Designing a nanobody against the flagellar protein FliJ

Our target is FliJ from Rhodospirillales, a member of a protein family that helps export the building blocks of the bacterial flagellum.

Target sequence: MAEGLATLVRVNEWAVDNKRRELGVLLRELNELVDKLSYLEHEVVVEQDTATNDPEEAGFLYGVYAEGVIQRRQNFDAAIRDKEAEINVARESLNEAYRTLKKFEVIRDNRDAREQKERDHIDQTELNDVGLETHWRYNSKQ

The site is a helical surface formed by target residues from Leu27 to Asn53 and from Arg73 to Glu84, a mixture of hydrophobic, polar and charged side chains. Our binder is a nanobody, a single antibody domain whose framework supports three variable loops, CDR1, CDR2 and CDR3.

Starting sequence: DVQLQESGGGLVQAGGSLRLSCAASGSIFRILAMGWWRQAPGKEREFVARINKFGSTKLADSVKGRFTISIDSAENTLALQMNRLKPEDTAVYYCFALSRRQYWGQGTQVTVSS

Here is the predicted structure of the unmutated complex.
């Protein structure tokens, strides 16, 4: 019984750790997408500045470039939305694993509390049997 | 749209500290990340730090260990704590917010004197 419950707690601790690691991978992937999109937006500022310095020729080239930017933004937006959905699912999975772990920890803690209460009861009975009520008074002062 | 207002810049001696703030308003619920870029005179704008909506941070190598980025989600205020400042940190610091587009603040000047 005690080994089985301890094993269940340990197994669920591993499950929580696994879900935490899985979420970490997804968060790193989101960070990469966000950083790439942020860098695209920086690139747009630089390309606009270049077109301003040579408006006759660079104006046409910037127009072709700008059409590509719209598509790249849309691609990043879609990938980020998909990754956010994956992260939300992974967060819920982690939360469920954590709730399951907490259920087993509570069961373990309740069992340990009952066993301690029973041990205290036996100890009081032993003190009453030997007539050592005064010892209890000293112990409660410490 | 997202509006950004920087504050906290100024003149500080080398080795000193400053704390920049950036208040965000408008369509803020779709912000994916906020952060800072800086531009020194005659140089290209360079990345400083960002924090995403899940709390993950990234700092440029030149500021790691000296700068800390954080966000007060209750007030939608981004903060950059800058410690052990060097003259090389002198720049205009721009707050950004990334959503479907990237929005920029007007910039705040940080000057670090020898």
């Amino acid at each position: 019984m005690a080994e089985g419950l301890a094993t269940l707690v340990r197994v669920n601790e591993w499950a929580v750790d696994n879900k935490r690691r899985e979420l970490g991978v997804l968060l790193r992937e989101l960070n990469e997408l966000v950083d790439k999109l942020s860098y695209l937006e920086h690139e747009v500022v630089v390309e606009q500045d270049t077109a301003t310095n040579d408006p006759e020729e660079a104006g046409f080239l910037y127009g072709v470039y700008a059409e590509g930017v719209i598509q790249r933004r849309q691609n990043f937006d879609a990938a980020i939305r998909d990754k956010e959905a994956e992260i939300n699912v992974a967060r819920e999975s982690l939360n469920e694993a954590y709730r399951t772990l907490k259920k087993f920890e509570v069961i373990r803690d309740n069992r340990d509390a009952r066993e301690q209460k029973e041990r205290d009861h036996i100890d009081q009975t032993e003190l009453n049997d030997v007539g050592l009520e005064t010892h209890w008074r000293y112990n409660s002062k410490q | 749209d997202v509006q950004l207002q920087e504050s906290g810049g100024g003149l500080v001696q080398a080795g000193g500290s400053l704390r920049l703030s950036c208040a965000a308003s408008g369509s803020i619920f779709r912000i994916l990340a906020m952060g800072w870029w800086r531009q020194a005179p005659g140089k290209e704008r360079e990345f400083v730090a960002r924090i995403n909506k899940f709390g993950s941070t990234k700092l440029a190598d030149s500021v790691k260990g000296r700068f800390t980025i954080s966000i007060d989600s209750a007030e939608n205020t981004l903060a950059l704590q800058m410690n052990r400042l060097k003259p090389e940190d002198t720049a205009v610091y721009y707050c950004f917010a990334l959503s479907r587009r990237q929005y920029w603040g007007q910039g705040t000047q940080v000057t670090v004197s020898s």

Every structure and outcome here is a computational prediction, and none comes from an assay. Numbering runs sequentially along each chain, without an antibody scheme. Each trial makes substitutions in the best binder so far, the current lead, and is compared with it.

1. Briefly, what do Ser56→Asn in CDR2 and Gln102→Met in CDR3 do to predicted binding? They impair it. Neither the starting design nor this variant can be placed reliably on FliJ, so we have no trustworthy contacts to explain the difference. The starting design remains the current lead.

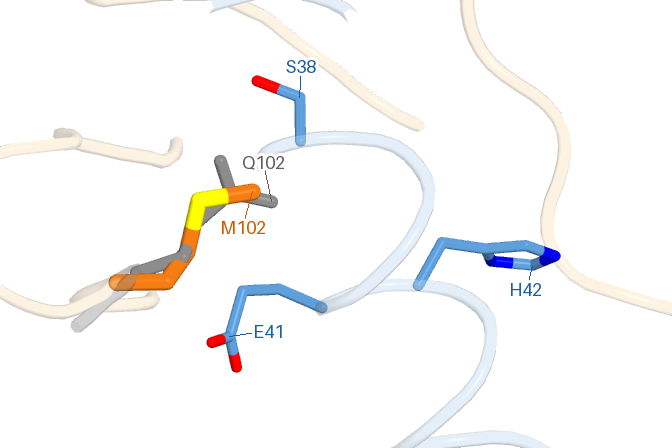
Gln102→Met beside target Ser38, Glu41 and His42, with the old side chain in gray, the new one in orange and target residues in blue. The close-ups each come from a single predicted structure, whose polar contacts are dashed; the text follows the consensus of the predictions, so the two can differ.

2. Would you expect Arg101→Asp and Gln102→Tyr, both in CDR3, to loosen this binder's hold on the target? Yes, the predicted hold loosens. The pair reverses a charge and adds an aromatic ring, but the binder's position is still uncertain, and we cannot say what either side chain meets. We keep neither.

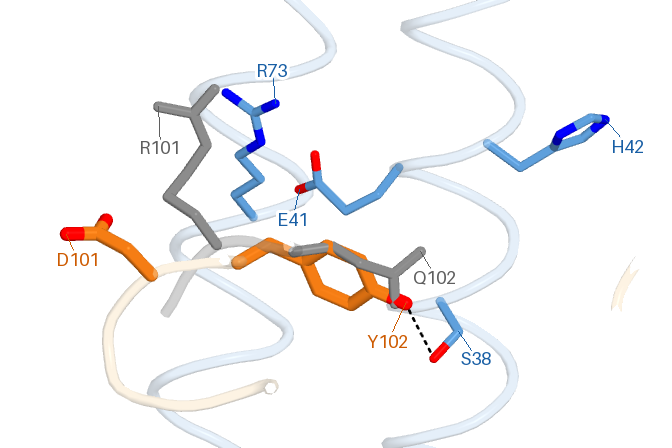
Arg101→Asp and Gln102→Tyr, with target Ser38, Glu41, His42 and Arg73.

3. Is Asn52→His in CDR2 harmful or helpful to the modelled complex? Helpful. The binder now adopts a well-defined position, with His52 resting against target Leu30, Asn31 and Val34. The ring plausibly offers this partly hydrophobic patch more surface than the small amide does. His52 enters the current lead.

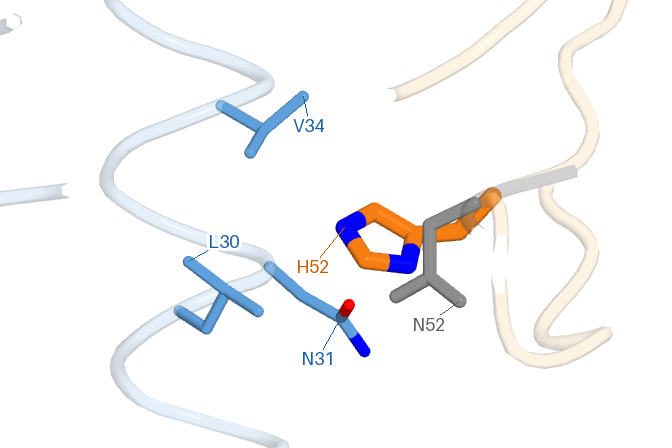
Asn52→His, with target Leu30, Asn31 and Val34.

4. If we make Leu32→Arg in CDR1, do we lose affinity? No, predicted affinity is about the same. Like leucine, arginine lies against target Val34 and Ile80. It adds salt bridges to target Asp77 and Glu84, but also brings its positive charge near target Arg81. Repulsion and the cost of shedding water may offset the attraction. Leu32 stays.

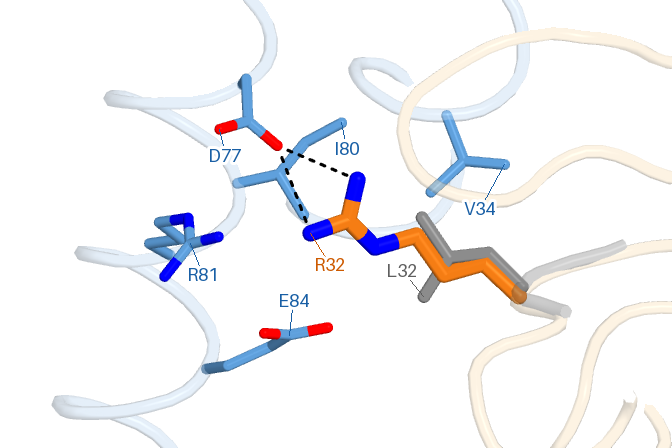
Leu32→Arg among target Val34, Asp77, Ile80, Arg81 and Glu84.

5. What about Phe54→Leu in CDR2 and binding? The prediction worsens. Phe54 covers target Leu27 and Leu30, whereas the leucine variant has no dependable placement. Both side chains are hydrophobic, so the size or flat shape of the ring probably matters too. We keep Phe54.

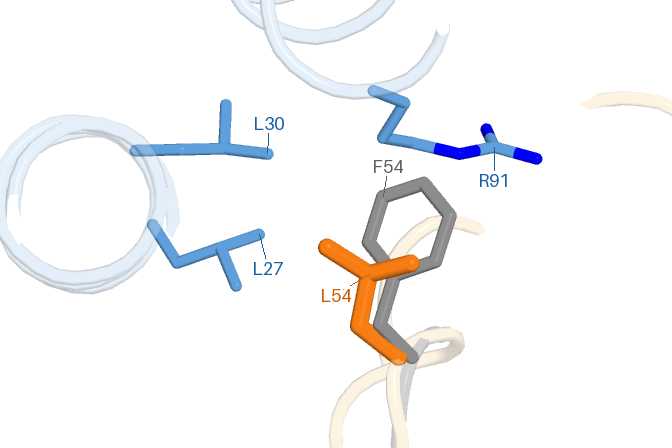
Phe54→Leu, with the variant laid onto the earlier design's pose near target Leu27, Leu30 and Arg91.

6. Would you expect Ala33→Glu in CDR1, Thr57→Ile in CDR2 and Gln102→Met in CDR3 to loosen the hold? No, they are predicted to tighten it. Where Ala33 only grazes target Val34, Glu33 rests against it and hydrogen-bonds to target Ser38, although it approaches the like charge of target Asp35. Met102 preserves glutamine's packing against target Ser38 and Glu41 but gives up hydrogen bonding to that serine. Position 57 has no lasting contact either way.

Elsewhere, binder Trp37, Arg45 and Leu98 lose their packing against target Tyr39, His42 and Val34, respectively. Glutamate's longer reach may help, but we cannot divide the credit. All three substitutions go forward.

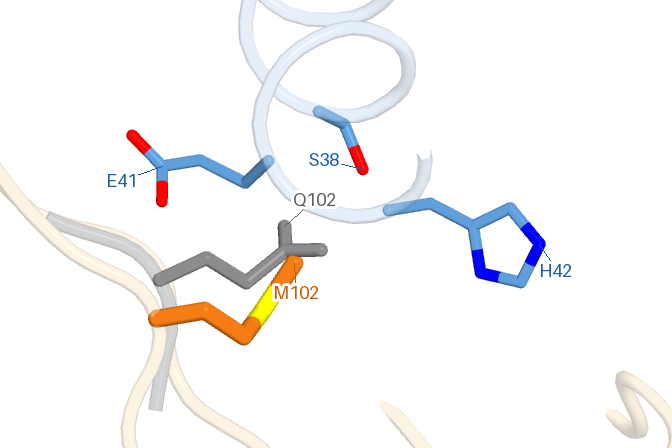
Gln102→Met, with target Ser38, Glu41 and His42.

7. Are His52→Asn in CDR2 and Ser99→Arg in CDR3 harmful or helpful to the complex? Very helpful, by prediction. Asn52 retains histidine's hydrogen bonds to target Asn31 and Asp35 while shedding its packing against target Asn31 and Val34. Arg99, like serine, only brushes target Leu37.

The wider interface shifts. Binder Glu33 gains a hydrogen bond to target His42, and framework Trp37 and Glu44 settle against target Val45 and Asp49. Binder Glu33 and Arg101 escape the like charges of target Asp35 and Arg73, while binder Phe54 leaves target Leu27. Notice that we have undone trial 3: the best residue at 52 may depend on its neighbours, though Arg99 could also contribute. Both substitutions join the current lead.

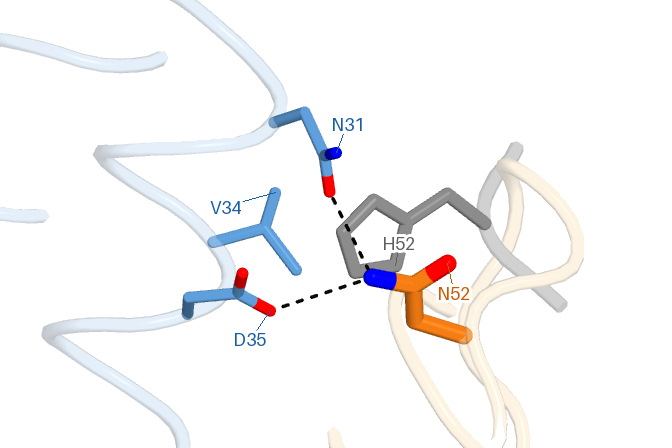
His52→Asn beside target Asn31, Val34 and Asp35.

8. If we make Leu32→Val and Glu33→Arg in CDR1, do we lose affinity? Yes, predicted affinity falls sharply. In the current lead, Leu32 touches target Val34, and Glu33 hydrogen-bonds to target Ser38 and His42. The variant cannot be positioned with confidence. The shorter side chain, the reversed charge or both could be responsible, and we keep neither.

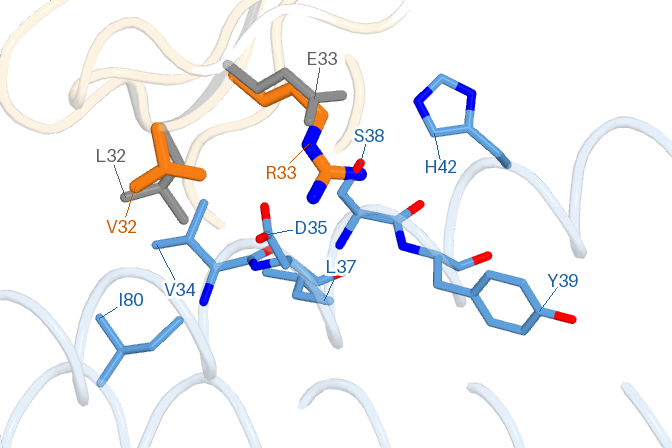
Leu32→Val and Glu33→Arg, with the variant laid onto the earlier design's pose near target Val34, Ser38 and His42.

9. In short, how does Ser56→Asn in CDR2 affect predicted binding? Hardly at all. Serine makes no sustained contact, while asparagine reaches target Asn31 with a hydrogen bond. Meanwhile, the salt bridge between binder Arg50 and target Asp35 disappears, so gain and loss may cancel. Ser56 stays.

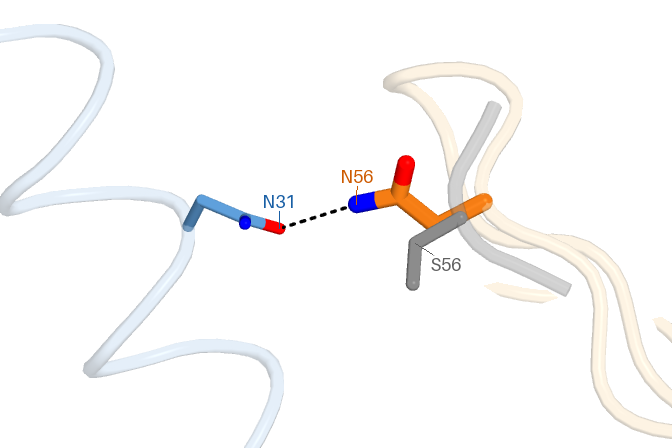
Ser56→Asn beside target Asn31.

10. Would you expect Leu32→Arg and Glu33→Gly in CDR1 to loosen the hold? Yes, the modelled hold loosens greatly. The contacts with target Val34, Ser38 and His42 give way to an uncertain arrangement. Since Arg32 alone is tolerated in an earlier lead, suspicion falls on glycine, which removes the hydrogen-bonding side chain and makes the loop more flexible. The current lead stands.

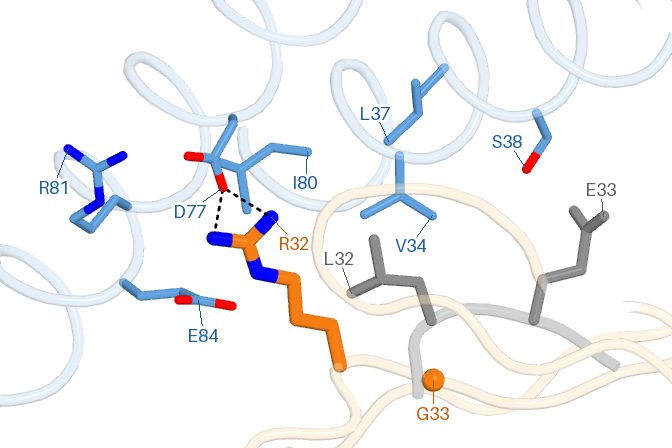
Leu32→Arg and Glu33→Gly, with target Val34, Ser38, Asp77, Ile80 and Glu84.

11. Are Leu32→Tyr in CDR1 and Arg101→Val in CDR3 harmful or helpful? Neither; the prediction is roughly neutral. Tyr32 keeps leucine's contact with target Val34 and extends to target Ile80 and Glu84, hydrogen-bonding to the latter. Val101 leans on target Arg73, where arginine only skims target Glu41 and Arg73, and binder Met102 gains contact with target His42. Added contacts evidently need not improve a design. Neither substitution is retained.

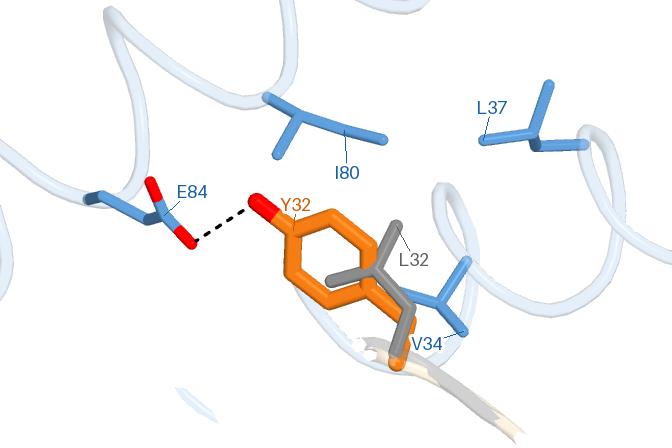
Leu32→Tyr among target Val34, Leu37, Ile80 and Glu84.

12. If we make Glu33→Tyr alone in CDR1, do we lose affinity? Yes, computed affinity drops steeply. Glutamate hydrogen-bonds to target Ser38 and His42, while tyrosine leaves the binder without a convincing position. Together with the arginine and glycine variants, this isolated change suggests that the site suits a carboxylate with glutamate's reach. We keep Glu33.

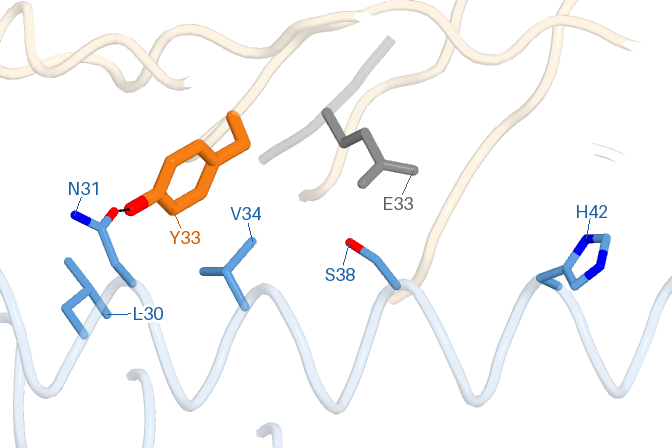
Glu33→Tyr, with target Leu30, Asn31, Val34, Ser38 and His42.

13. Briefly, what becomes of binding with Arg50→Tyr and Asn52→Arg in CDR2, plus Leu98→Gly in CDR3? It is predicted to suffer badly. In the current lead, Arg50 pairs with target Asp35, Asn52 hydrogen-bonds to target Asn31 and Asp35, and Leu98 fits against target Leu37, Ser38 and Glu41. With all three replaced, no reliable complex emerges, and we cannot single out a cause. None goes forward.

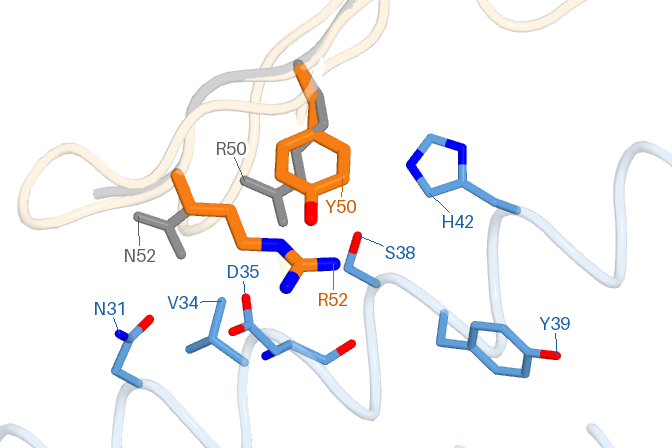
Arg50→Tyr and Asn52→Arg, with the variant laid onto the earlier design's pose near target Asn31, Asp35, Tyr39 and His42.

14. Would you expect Phe54→Asp in CDR2 to loosen the hold? Yes, the predicted hold is far weaker. Aspartate hydrogen-bonds to target Asn31 but forfeits the ring's packing against target Leu30 and Asn31. Binder Glu33 and Trp37 lose their hydrogen bonds to target His42, and that tryptophan also leaves target Val45. Binder Glu33 nears the like charge of target Asp35, and binder Arg101 presses against target Arg73. A small charged group seems a poor match for this leucine patch, with effects spreading across the interface. Phe54 stays.

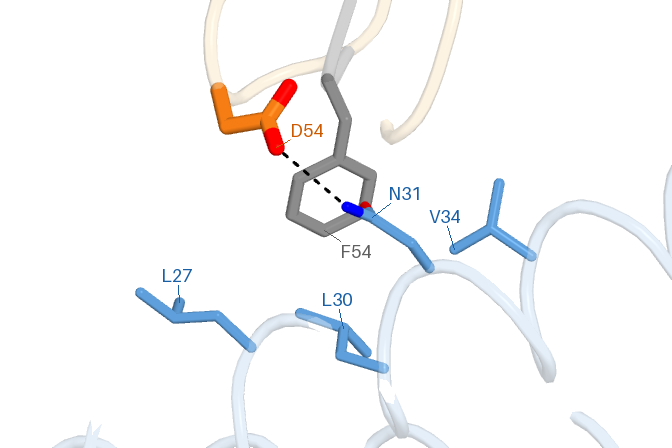
Phe54→Asp beside target Leu27, Leu30, Asn31 and Val34.

15. Is Phe54→Trp in CDR2, with Leu98→Ser and Arg101→Ser in CDR3, harmful or helpful to the modelled complex? Very harmful. The binder's placement becomes doubtful, so we can reason only from the old contacts. Tryptophan may be too bulky at target Leu30 and Asn31, and Ser98 too small and polar to cover target Leu37, Ser38 and Glu41. Arg101 has only glancing contacts to lose. These effects cannot be separated, and the current lead stands.

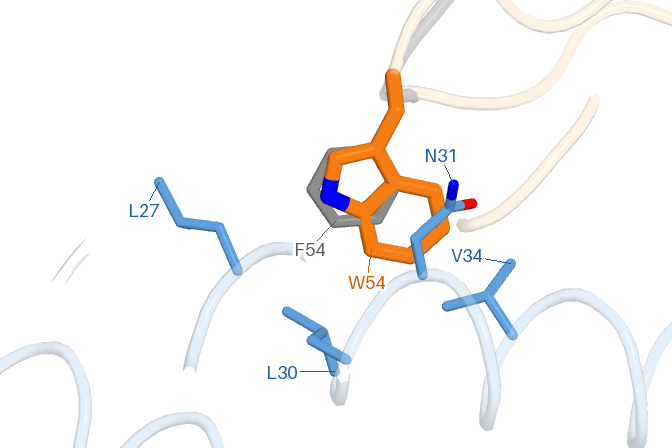
Phe54→Trp, with the variant laid onto the earlier design's pose near target Leu27, Leu30, Asn31 and Val34.

16. If we make Arg50→Lys and Asn52→His in CDR2, do we lose affinity? Yes, the predicted loss is large. Lys50 preserves the salt bridge to target Asp35, but His52 trades asparagine's hydrogen bonds to target Asn31 and Asp35 for packing against target Asn31 and Val34. CDR1 gains packing against target Val34, Ile80 and Arg81, while binder Glu33, Trp37 and Glu44 lose the contacts acquired in trial 7. That reversal suggests histidine seats the binder differently, though lysine may share responsibility. We keep neither.

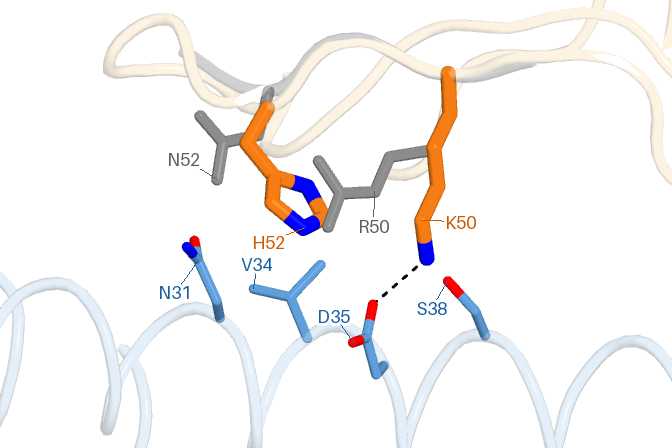
Arg50→Lys and Asn52→His, with the old binder laid onto the new pose near target Asn31, Val34, Asp35 and Ser38.

17. In short, what do Lys58→Val in CDR2 and Leu98→Ile in CDR3 do to predicted binding? They improve it. Position 58 has no persistent target contact before or after, and isoleucine, like leucine, meets target Leu37, Ser38 and Glu41. Binder Arg50 exchanges its salt bridge with target Asp35 for packing against target His42, and binder Arg101 moves against target Arg73 despite their like charges. These contacts do not clearly explain the gain. Both substitutions are kept.

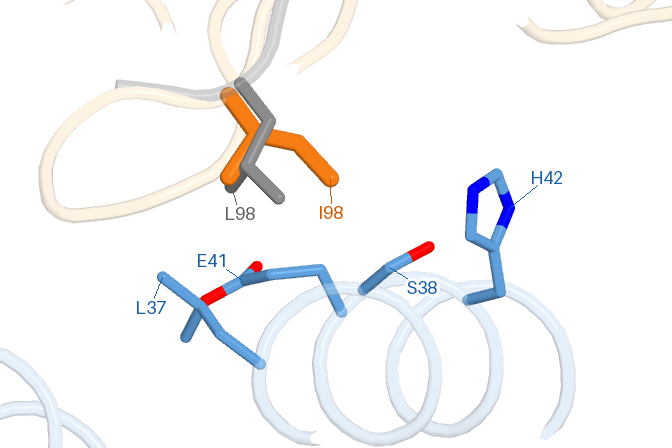
Leu98→Ile beside target Leu37, Ser38, Glu41 and His42.

Trial 17 gives the best design overall, with a confidently modelled interface and far better predicted binding than the start. It carries Ala33→Glu, Thr57→Ile, Lys58→Val, Leu98→Ile, Ser99→Arg and Gln102→Met.

Final sequence: DVQLQESGGGLVQAGGSLRLSCAASGSIFRILEMGWWRQAPGKEREFVARINKFGSIVLADSVKGRFTISIDSAENTLALQMNRLKPEDTAVYYCFAIRRRMYWGQGTQVTVSS

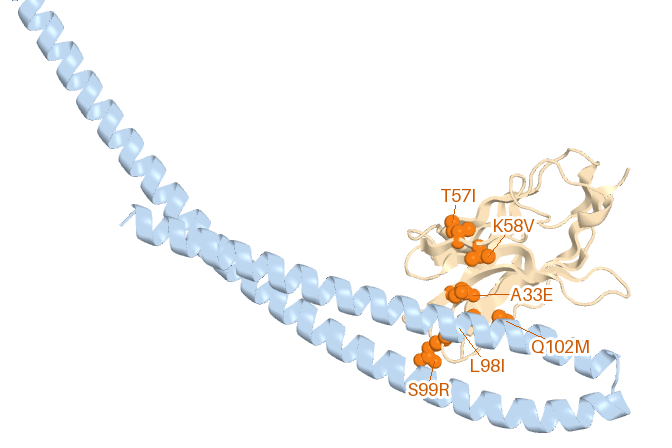
The whole final complex, with the target in pale blue, the binder in pale orange and side chains that differ from the start as orange spheres.

So what does FliJ want from a binder? The predictions most clearly favor glutamate at binder position 33, hydrogen-bonding to target Ser38 and His42, and phenylalanine at 54, covering target Leu30 and Asn31. With less certainty, because the evidence comes from combined substitutions, they favor a small amide at 52 for target Asn31 and Asp35 once Glu33 is present, a branched hydrophobic side chain at 98 against target Leu37, and methionine at 102 along target Glu41, His42 and Val45.

The modelled interface also rests on residues that no trial varies. Binder Trp37, Phe47, Phe96 and Trp104 supply aromatic surface around target His42 and Val45, while binder Arg30, Arg45 and Arg100 form salt bridges with target Glu84, Asp49 and Asp77, respectively.

Binder positions 32 and 56 accept extra polar contacts without evident reward. The predictions argue against replacing Glu33, putting a smaller or acidic side chain at 54, and combinations that enlarge 52 or shrink 98 once the surrounding contacts are in place.